Sequence changes in a minibinder directed at a Nitrososphaerota peptidylprolyl isomerase

The target was a peptidylprolyl isomerase from Nitrososphaerota.

Target sequence: MTTSNKIAIINTTQGSIGIEFFPKAAPKHVENFIKLANESFYDGTIFHRIAPGFVIQGGDPNTKGNSSDRNSWGQGGPGYTINAEFNDIPHQRGIVSMARSSDPNSAGSQFFIVLKDSNFLDKQYTVFGRVISGMDVVDKIAALQTVGGSGSHKEQPVNLENARVISIRIEDR

Starting binder sequence: MKFMKYLKKVAEKLPGPVQDALIIFKSKMKKKFAGKDSKSAIEEYIDLMLKYIKKTFGKKGEKLLKKELGIN

Here is the predicted structure of the unmutated complex.
Amino acid sequence: MTTSNKIAIINTTQGSIGIEFFPKAAPKHVENFIKLANESFYDGTIFHRIAPGFVIQGGDPNTKGNSSDRNSWGQGGPGYTINAEFNDIPHQRGIVSMARSSDPNSAGSQFFIVLKDSNFLDKQYTVFGRVISGMDVVDKIAALQTVGGSGSHKEQPVNLENARVISIRIEDR
Amino acid sequence: MKFMKYLKKVAEKLPGPVQDALIIFKSKMKKKFAGKDSKSAIEEYIDLMLKYIKKTFGKKGEKLLKKELGIN
């Protein structure tokens, strides 16, 4: 099954975000994202980390529903990990890249969208796609009110519904 | 691993870019500091971490990290 002509439409409560993939650069990461999207794995997750001028990050199943357990956010995944596929695509605005822990081979389901060029991430995180439509929707999410202060929740959205991914649809281009 | 738990809590208080840079630094230092938890090893880790953050974000980034570590 080829992924070369597929795109993802991330339907959020702020609007839709279109993403194209880089299957030659990160074949396993692209395959994993499409698989999880087709399984409705991302449905109801939120962008739980909003760092204005840097990234927005989502894809954690712990964020689903109207649960208030903010302490678990950022720690979930699909029950498995995938190995790094670091590549030469720079982390420029609009890039979609895979979150991980300090283990380079710890990516699971969480991903982030780059708001501003951040070259210190290059070759340290796996780039697997980029936004091709709805960057204004990404910016709306990035502008959402966050908890703030100095605590561990400071980059989390105050209103969960405003940061919610309703669904991710995979389409042929 | 008490020191690494402390660092995680420190990192959570820092700006987003610095948080990810510290994840990268920890990844880079895994082999050098594997199994090392002596006071001198911890001091060396902090020194290298501060140098990495200064190189990446300049004196402003280094100052933010020093503040959260409680270092003058």
């Amino acid at each position: 099954m080829t992924t070369s002509n597929k795109i993802a439409i991330i339907n959020t409560t702020q609007g839709s975000i279109g993403i194209e993939f880089f299957p030659k650069a990160a074949p396993k990461h692209v395959e994993n994202f499409i698989k999880l999207a087709n399984e409705s794995f991302y449905d109801g997750t939120i962008f739980h980390r909003i760092a204005p001028g840097f990234v927005i990050q989502g894809g954690d199943p712990n964020t689903k529903g109207n649960s208030s357990d903010r302490n678990s956010w950022g720690q979930g995944g699909p029950g498995y990990t995938i190995n790094a596929e670091f590549n030469d695509i720079p982390h420029q605005r609009g890039i979609v890249s895979m979150a991980r822990s300090s283990d380079p081979n710890s990516a699971g389901s969480q991903f982030f969208i780059v708001l501003k060029d951040s070259n210190f991430l290059d070759k340290q995180y796996t780039v697997f796609g980029r936004v091709i439509s709805g960057m204004d929707v990404v910016d709306k999410i990035a502008a959402l009110q966050t908890v703030g202060g100095s605590g561990s929740h400071k980059e989390q959205p105050v209103n969960l519904e405003n940061a919610r991914v309703i669904s991710i649809r995979i389409e042929d281009r | 691993m008490k020191f690494m738990k402390y660092l995680k809590k420190v990192a959570e208080k820092l700006p987003g870019p610095v948080q990810d840079a510290l994840i990268i630094f920890k990844s880079k230092m895994k082999k050098k500091f594997a199994g090392k938890d002596s006071k001198s090893a911890i001091e060396e880790y902090i020194d290298l971490m501060l140098k990495y953050i200064k190189k990446t974000f300049g004196k402003k980034g280094e100052k933010l990290l020093k503040k959260e570590l409680g270092i003058n």

All structures and effects on binding described here were computed, not measured in a laboratory.

(1) L14M changed a binder loop residue whose backbone hydrogen-bonded to target Lys154. Predicted target engagement was reduced relative to the starting design. Met14 kept the same bond, so the contacts did not explain the decline.

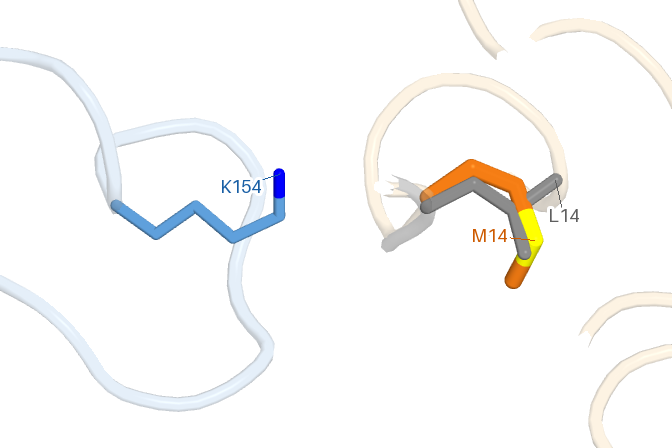
L14M beside target Lys154, with the old side chain in gray, the new one in orange and the target in blue. Throughout, dashed lines are the polar contacts of just the one model drawn; the discussion ignores those that don't recur across predictions.

(2) P15H/A21K/F57L replaced binder Pro15, which grazed target Lys154 and Glu155, and binder Ala21 and Phe57, which rested against target Phe120. With these mutations, the binder was expected to be a far looser partner. It could not be placed reliably on the target. A charged lysine beside the Phe120 ring may have been unfavorable, but no mutation was tested alone.

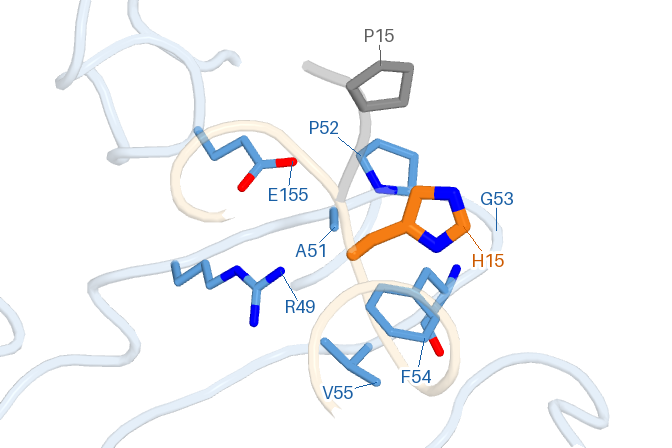
P15H, superimposed on the earlier design's pose, with target Arg49, Phe54, Glu155 and nearby residues.

(3) K8L altered a position in the binder's first helix that had no persistent target contact. The computed consequence for complex formation was a gain. Leu8 made no lasting contact either, so any benefit was probably indirect, perhaps through stabilization of the helix. This became the best design so far, and K8L was carried forward.

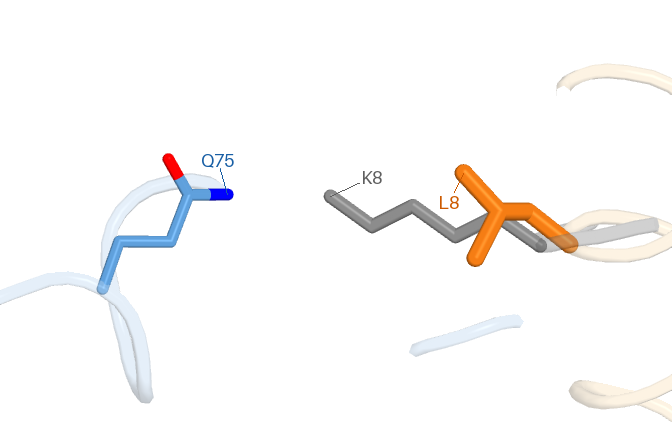
K8L with target Gln75.

(4) K30R exchanged one positive side chain for another in the binder's second helix, where Lys30 had no regular contact with the target. Predicted engagement fell far below that of the best design so far. No dependable binding arrangement emerged, and the earlier contacts offered no explanation.

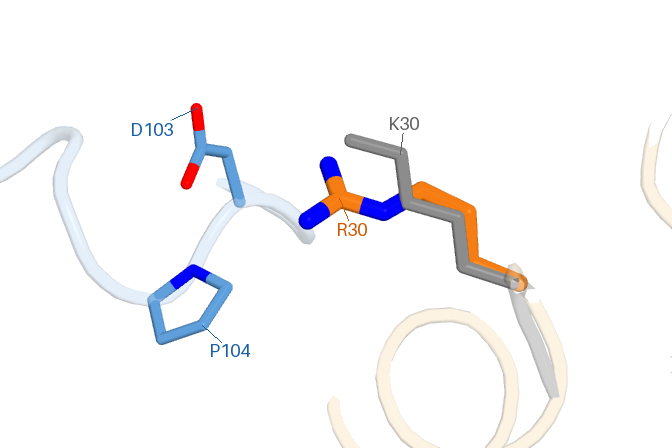
K30R, overlaid on the earlier design's pose, with target Asp103 and Pro104.

(5) E12I/G16A/I24L changed binder Glu12, which lay against target Ser152; Gly16, whose backbone hydrogen-bonded to target Arg49; and Ile24, which nestled among target Phe120, Leu121, Gln124 and Tyr125. The modelled result was a much looser partner for the target. Its placement was uncertain. Added bulk at position 16 or altered branching at position 24 may have disturbed the fit, although the effects could not be separated.

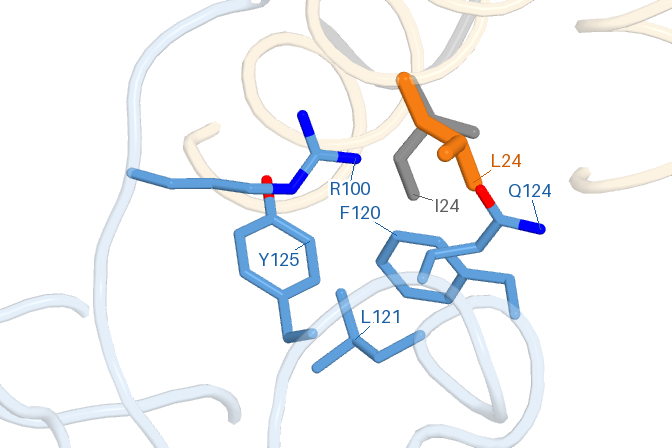
I24L, superimposed on the earlier design's pose, with target Arg100, Phe120, Leu121, Gln124 and Tyr125.

(6) S27M replaced a binder serine that touched target Ser102 and hydrogen-bonded to its backbone. The predicted consequence for complex formation was a large loss. The binder had no well-defined position on the target. Methionine is longer and lacks a hydroxyl, so it probably could not reproduce this close polar contact.

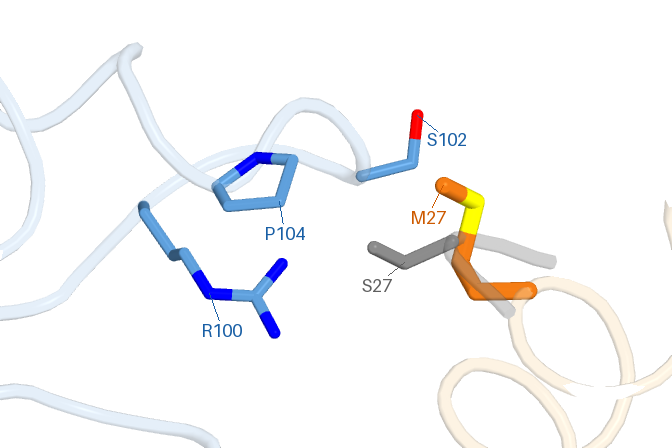
S27M with target Arg100, Ser102 and Pro104.

(7) S27L removed the same binder serine, the hydrogen-bonding partner of target Ser102. Computed engagement was greatly reduced relative to the best design so far. Again, no reliable complex was obtained. Both replacements suggested that this target loop favored a small polar neighbor over a larger hydrophobic one.

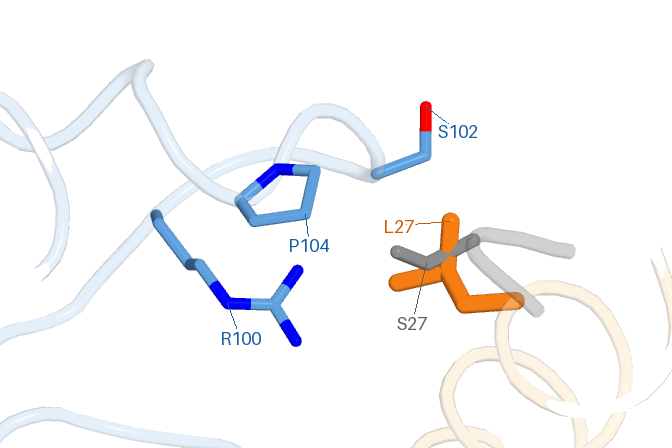
S27L with target Arg100, Ser102 and Pro104.

(8) G16H added a side chain at the start of the binder's second helix, where the glycine backbone bonded to target Arg49. The target was expected to find this binder a far looser partner. His16 contacted target Arg49, Ala51, Phe54 and Glu155 and hydrogen-bonded to Glu155, but binder Asp20 lost its hydrogen bond to target Tyr125. Despite its new contacts, the ring may have shifted the helix out of position.

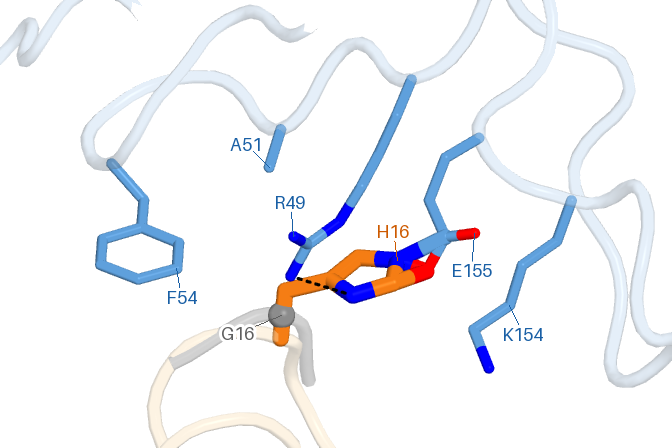
G16H with target Arg49, Ala51, Phe54, Lys154 and Glu155.

(9) L14F/P17L/K26R replaced binder Leu14, bonded through its backbone to target Lys154; Pro17, seated against target Phe54 and Phe120; and Lys26, which touched target Ser102. A large loss in complex formation was predicted. Phe14 and Leu17 kept their predecessors' partners, whereas Arg26 only brushed Ser102. That weaker contact, or the loss of a rigid proline near the start of the helix, may have contributed, but the cause was not isolated.

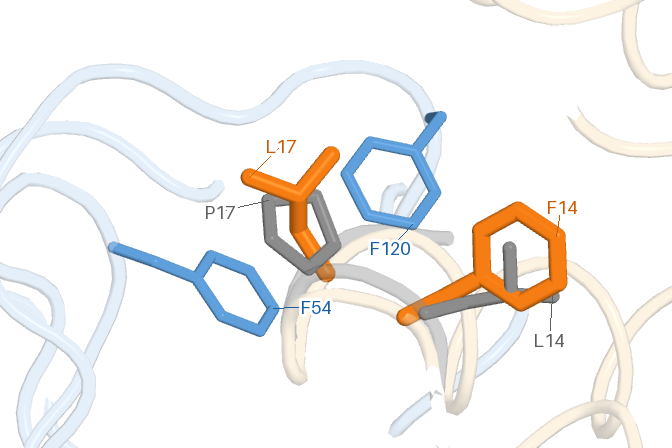
P17L and L14F with target Phe54 and Phe120.

(10) K28Y replaced a binder lysine that only just reached target Gln124. Modelled engagement was much lower than for the best design so far. Tyr28 lay against Gln124 and hydrogen-bonded to it, so the contacts did not account for the result.

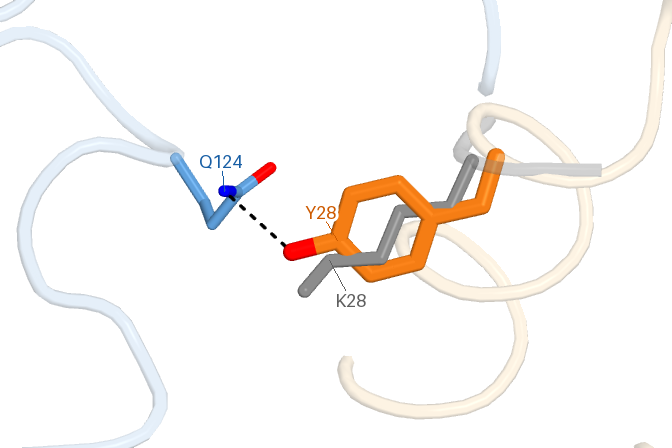
K28Y with target Gln124.

(11) D20F/I23V/K30R altered the binder's second helix. Asp20 had formed a salt bridge with target Arg49, touched target Phe54 and hydrogen-bonded to target Tyr125. Binder Ile23 had rested on target Ser102, and Lys30 had lacked a consistent partner. With these mutations, the binder was predicted to be a tighter partner.

Phe20 sat among target Arg49, Phe54, Val55, Phe112, Phe120, Leu121 and Tyr125. Binder Val23 made only glancing contacts, and Arg30 skimmed the target loop from Ser102 to Pro104. Target Arg49 now hydrogen-bonded to binder Gln19 instead of the Gly16 backbone. The largely hydrophobic pocket probably suited a phenyl ring better than a carboxylate, though this design alone could not assign credit. All three mutations were carried forward with K8L.

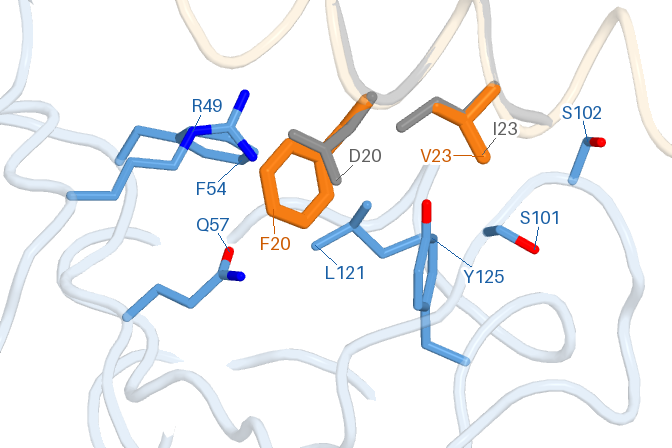
D20F and I23V with target Arg49, Phe54, Gln57, Ser101, Ser102, Leu121 and Tyr125.

(12) G16S/V23Q/M29Y changed binder Gly16, whose backbone bonded to target Glu155; Val23, which grazed target Arg100, Ser101, Ser102 and Tyr125; and Met29, which had no stable contact. Essentially no difference in complex formation was computed, and the mutations were not kept. Ser16 hydrogen-bonded to target Arg49 and Glu155, and Gln23 to the backbone of target Ser102. However, binder Pro17, Phe20 and Ser27 lost packing against target Phe120, Val55 and Ser102, respectively, which may have offset the new bonds.

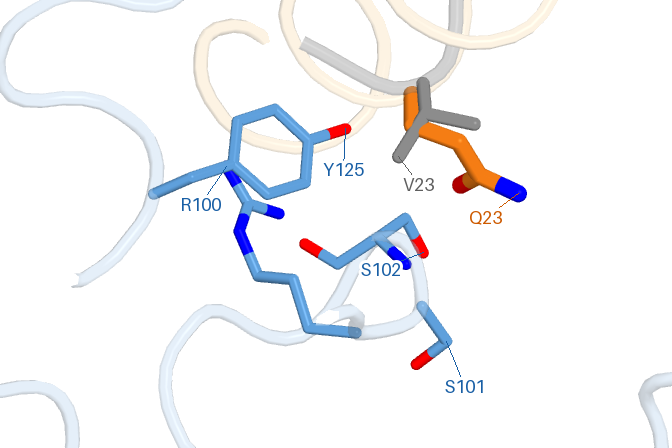
V23Q with target Arg100, Ser101, Ser102 and Tyr125.

(13) P17E/F20E/V23I replaced binder Pro17, which lay on target Phe54 and Phe120, along with the binder's pocket-filling Phe20 and lightly engaged Val23. Predicted engagement was reduced relative to the best design so far. Glu17 kept both aromatic neighbors, and Ile23 touched target Ser102. Glu20 formed a salt bridge with target Arg49 and a hydrogen bond with target Tyr125, but reached less of the pocket. Arg49 also switched from binder Gln19 back to Gly16. The polar interactions probably did not repay the lost hydrophobic packing, although the other mutations may have contributed.

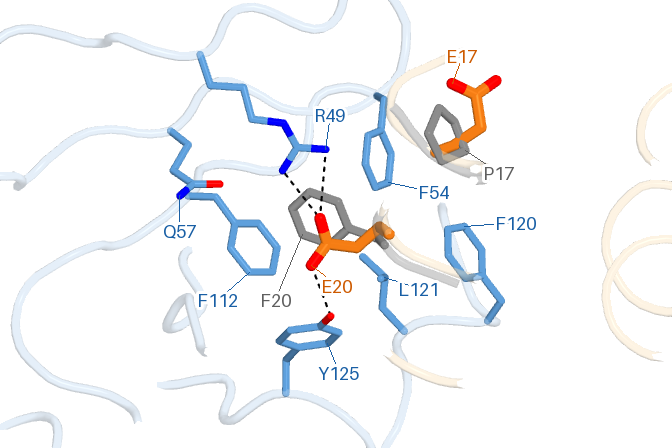
F20E and P17E with target Arg49, Phe54, Gln57, Phe112, Phe120, Leu121 and Tyr125.

(14) E12P/F20Y/A21E changed binder Glu12 beside target Ser152, binder Phe20 in the pocket and binder Ala21 against target Phe120. The target was expected to find this a much looser partner. No trustworthy placement was found. A proline within a helix, a buried hydroxyl and a charge beside an aromatic ring were all plausible causes.

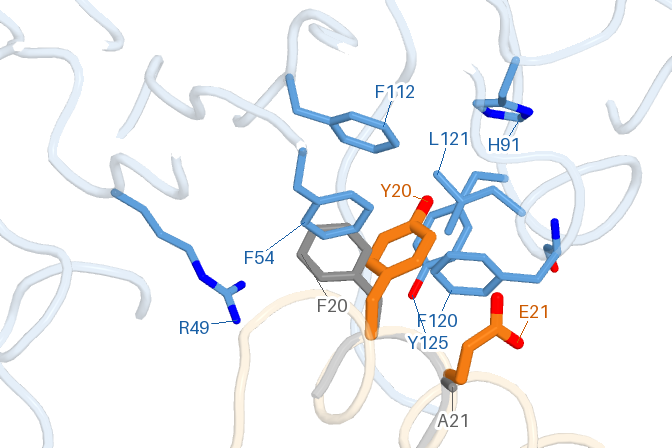
F20Y and A21E, overlaid on the earlier design's pose, with target residues including Phe54, His91, Phe112 and Phe120.

(15) F57Y added a hydroxyl to a ring in the binder's third helix that leaned on target Phe120. The modelled consequence for complex formation was a large loss. Tyr57 still touched Phe120, so the contacts gave no clear reason, though the hydroxyl may have been poorly accommodated in nonpolar surroundings.

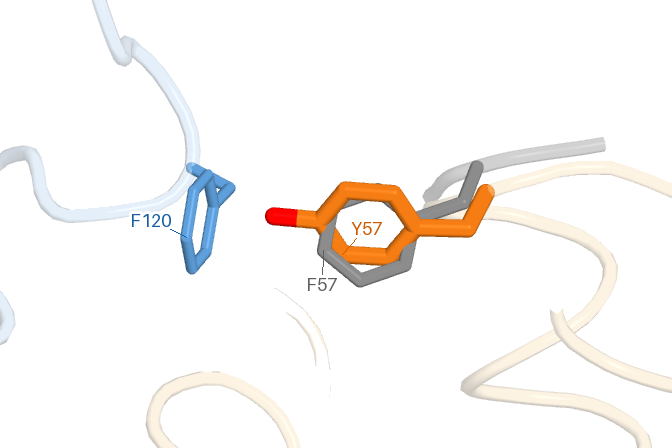
F57Y with target Phe120.

(16) G61E replaced a glycine in the binder's fourth helix that had no sustained target contact. Predicted engagement was comparable to that of the best design so far, and the mutation was not retained. Glu61 likewise stayed off the interface, which probably explained its neutrality, although binder Val23 now rested against target Ser101.

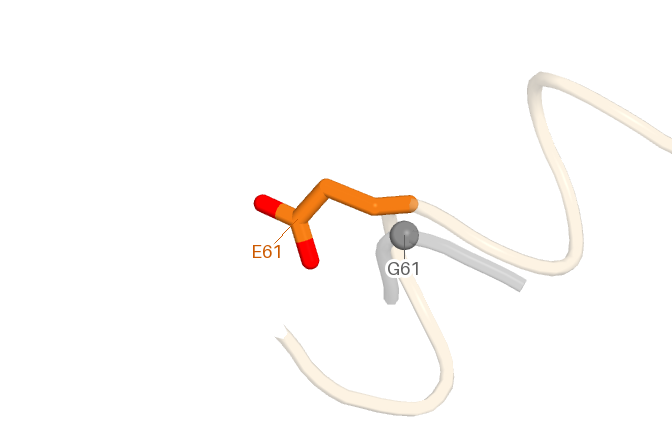
G61E, with no target residue near enough to be drawn.

(17) L14E put a negative charge on the binder loop residue whose backbone bonded to target Lys154. This binder was computed to be a looser partner. The bond persisted, as it had with methionine and phenylalanine. The leucine side chain may therefore have mattered for another reason, such as supporting the loop's shape.

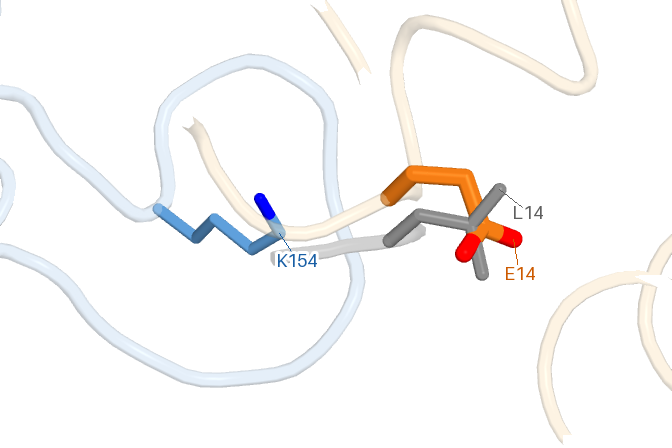
L14E with target Lys154.

(18) F20D restored the binder's original aspartate in place of the ring that occupied the target's hydrophobic pocket. The predicted consequence for complex formation was a large loss. The binder could no longer be positioned with confidence. This single reversion showed that the prediction depended on Phe20 when Val23 and Arg30 were present, probably because the ring anchored the helix.

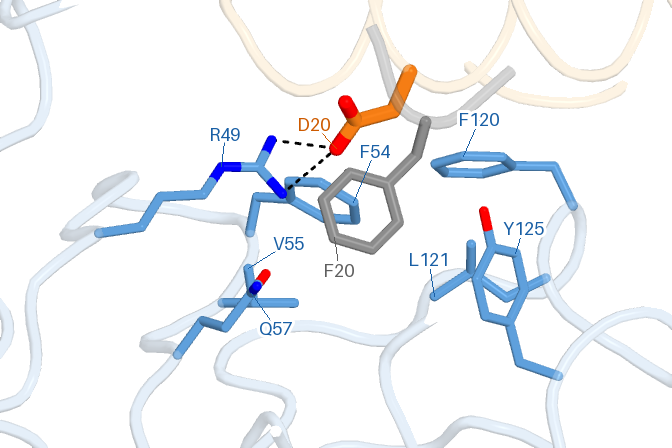
F20D with target Arg49, Phe54, Val55, Gln57, Phe120, Leu121 and Tyr125.

The best design overall was design 11, which carried K8L/D20F/I23V/K30R. Its interface was modelled with confidence, and it was predicted to bind far better than the starting design.

Final binder sequence: MKFMKYLLKVAEKLPGPVQFALVIFKSKMRKKFAGKDSKSAIEEYIDLMLKYIKKTFGKKGEKLLKKELGIN

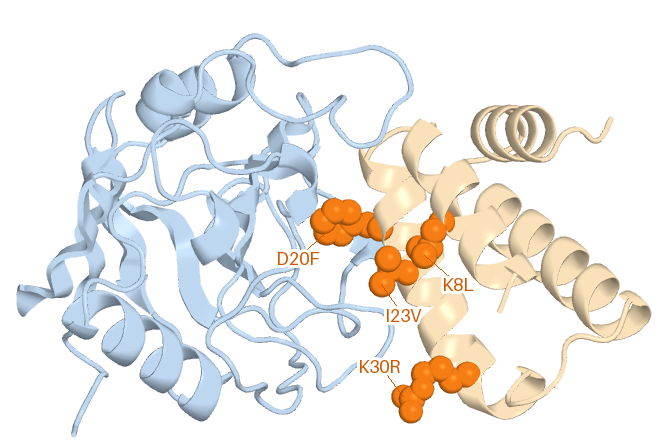
The final complex, with the target in pale blue, the binder in pale orange and the side chains that differ from the start as orange spheres.

The predictions favored an interface centered on the binder's second helix, with phenylalanine at position 20 filling the pocket lined by target Phe54, Val55, Phe112, Phe120, Leu121 and Tyr125. Binder Pro17, Ala21, Ile24, Thr56 and Phe57 supplied a mostly nonpolar surface around target Phe120. Hydrogen bonds bordered this core, linking binder Gln19 to target Arg49, binder Ser27 to the backbone of target Ser102, and the backbones of binder Leu14 and Gly16 to target Lys154 and Glu155, respectively.

Within the binder, the predictions also favored leucine at positions 8 and 14, a small residue at 16 and a small polar residue at 27. They disfavored acidic residues at 20, histidine at 16, larger hydrophobic residues at 27 and tyrosine at 28 or 57. Charges at 21 also fared poorly, though they were tested only alongside other mutations. Extra hydrogen bonds around the rim did not by themselves improve predicted binding.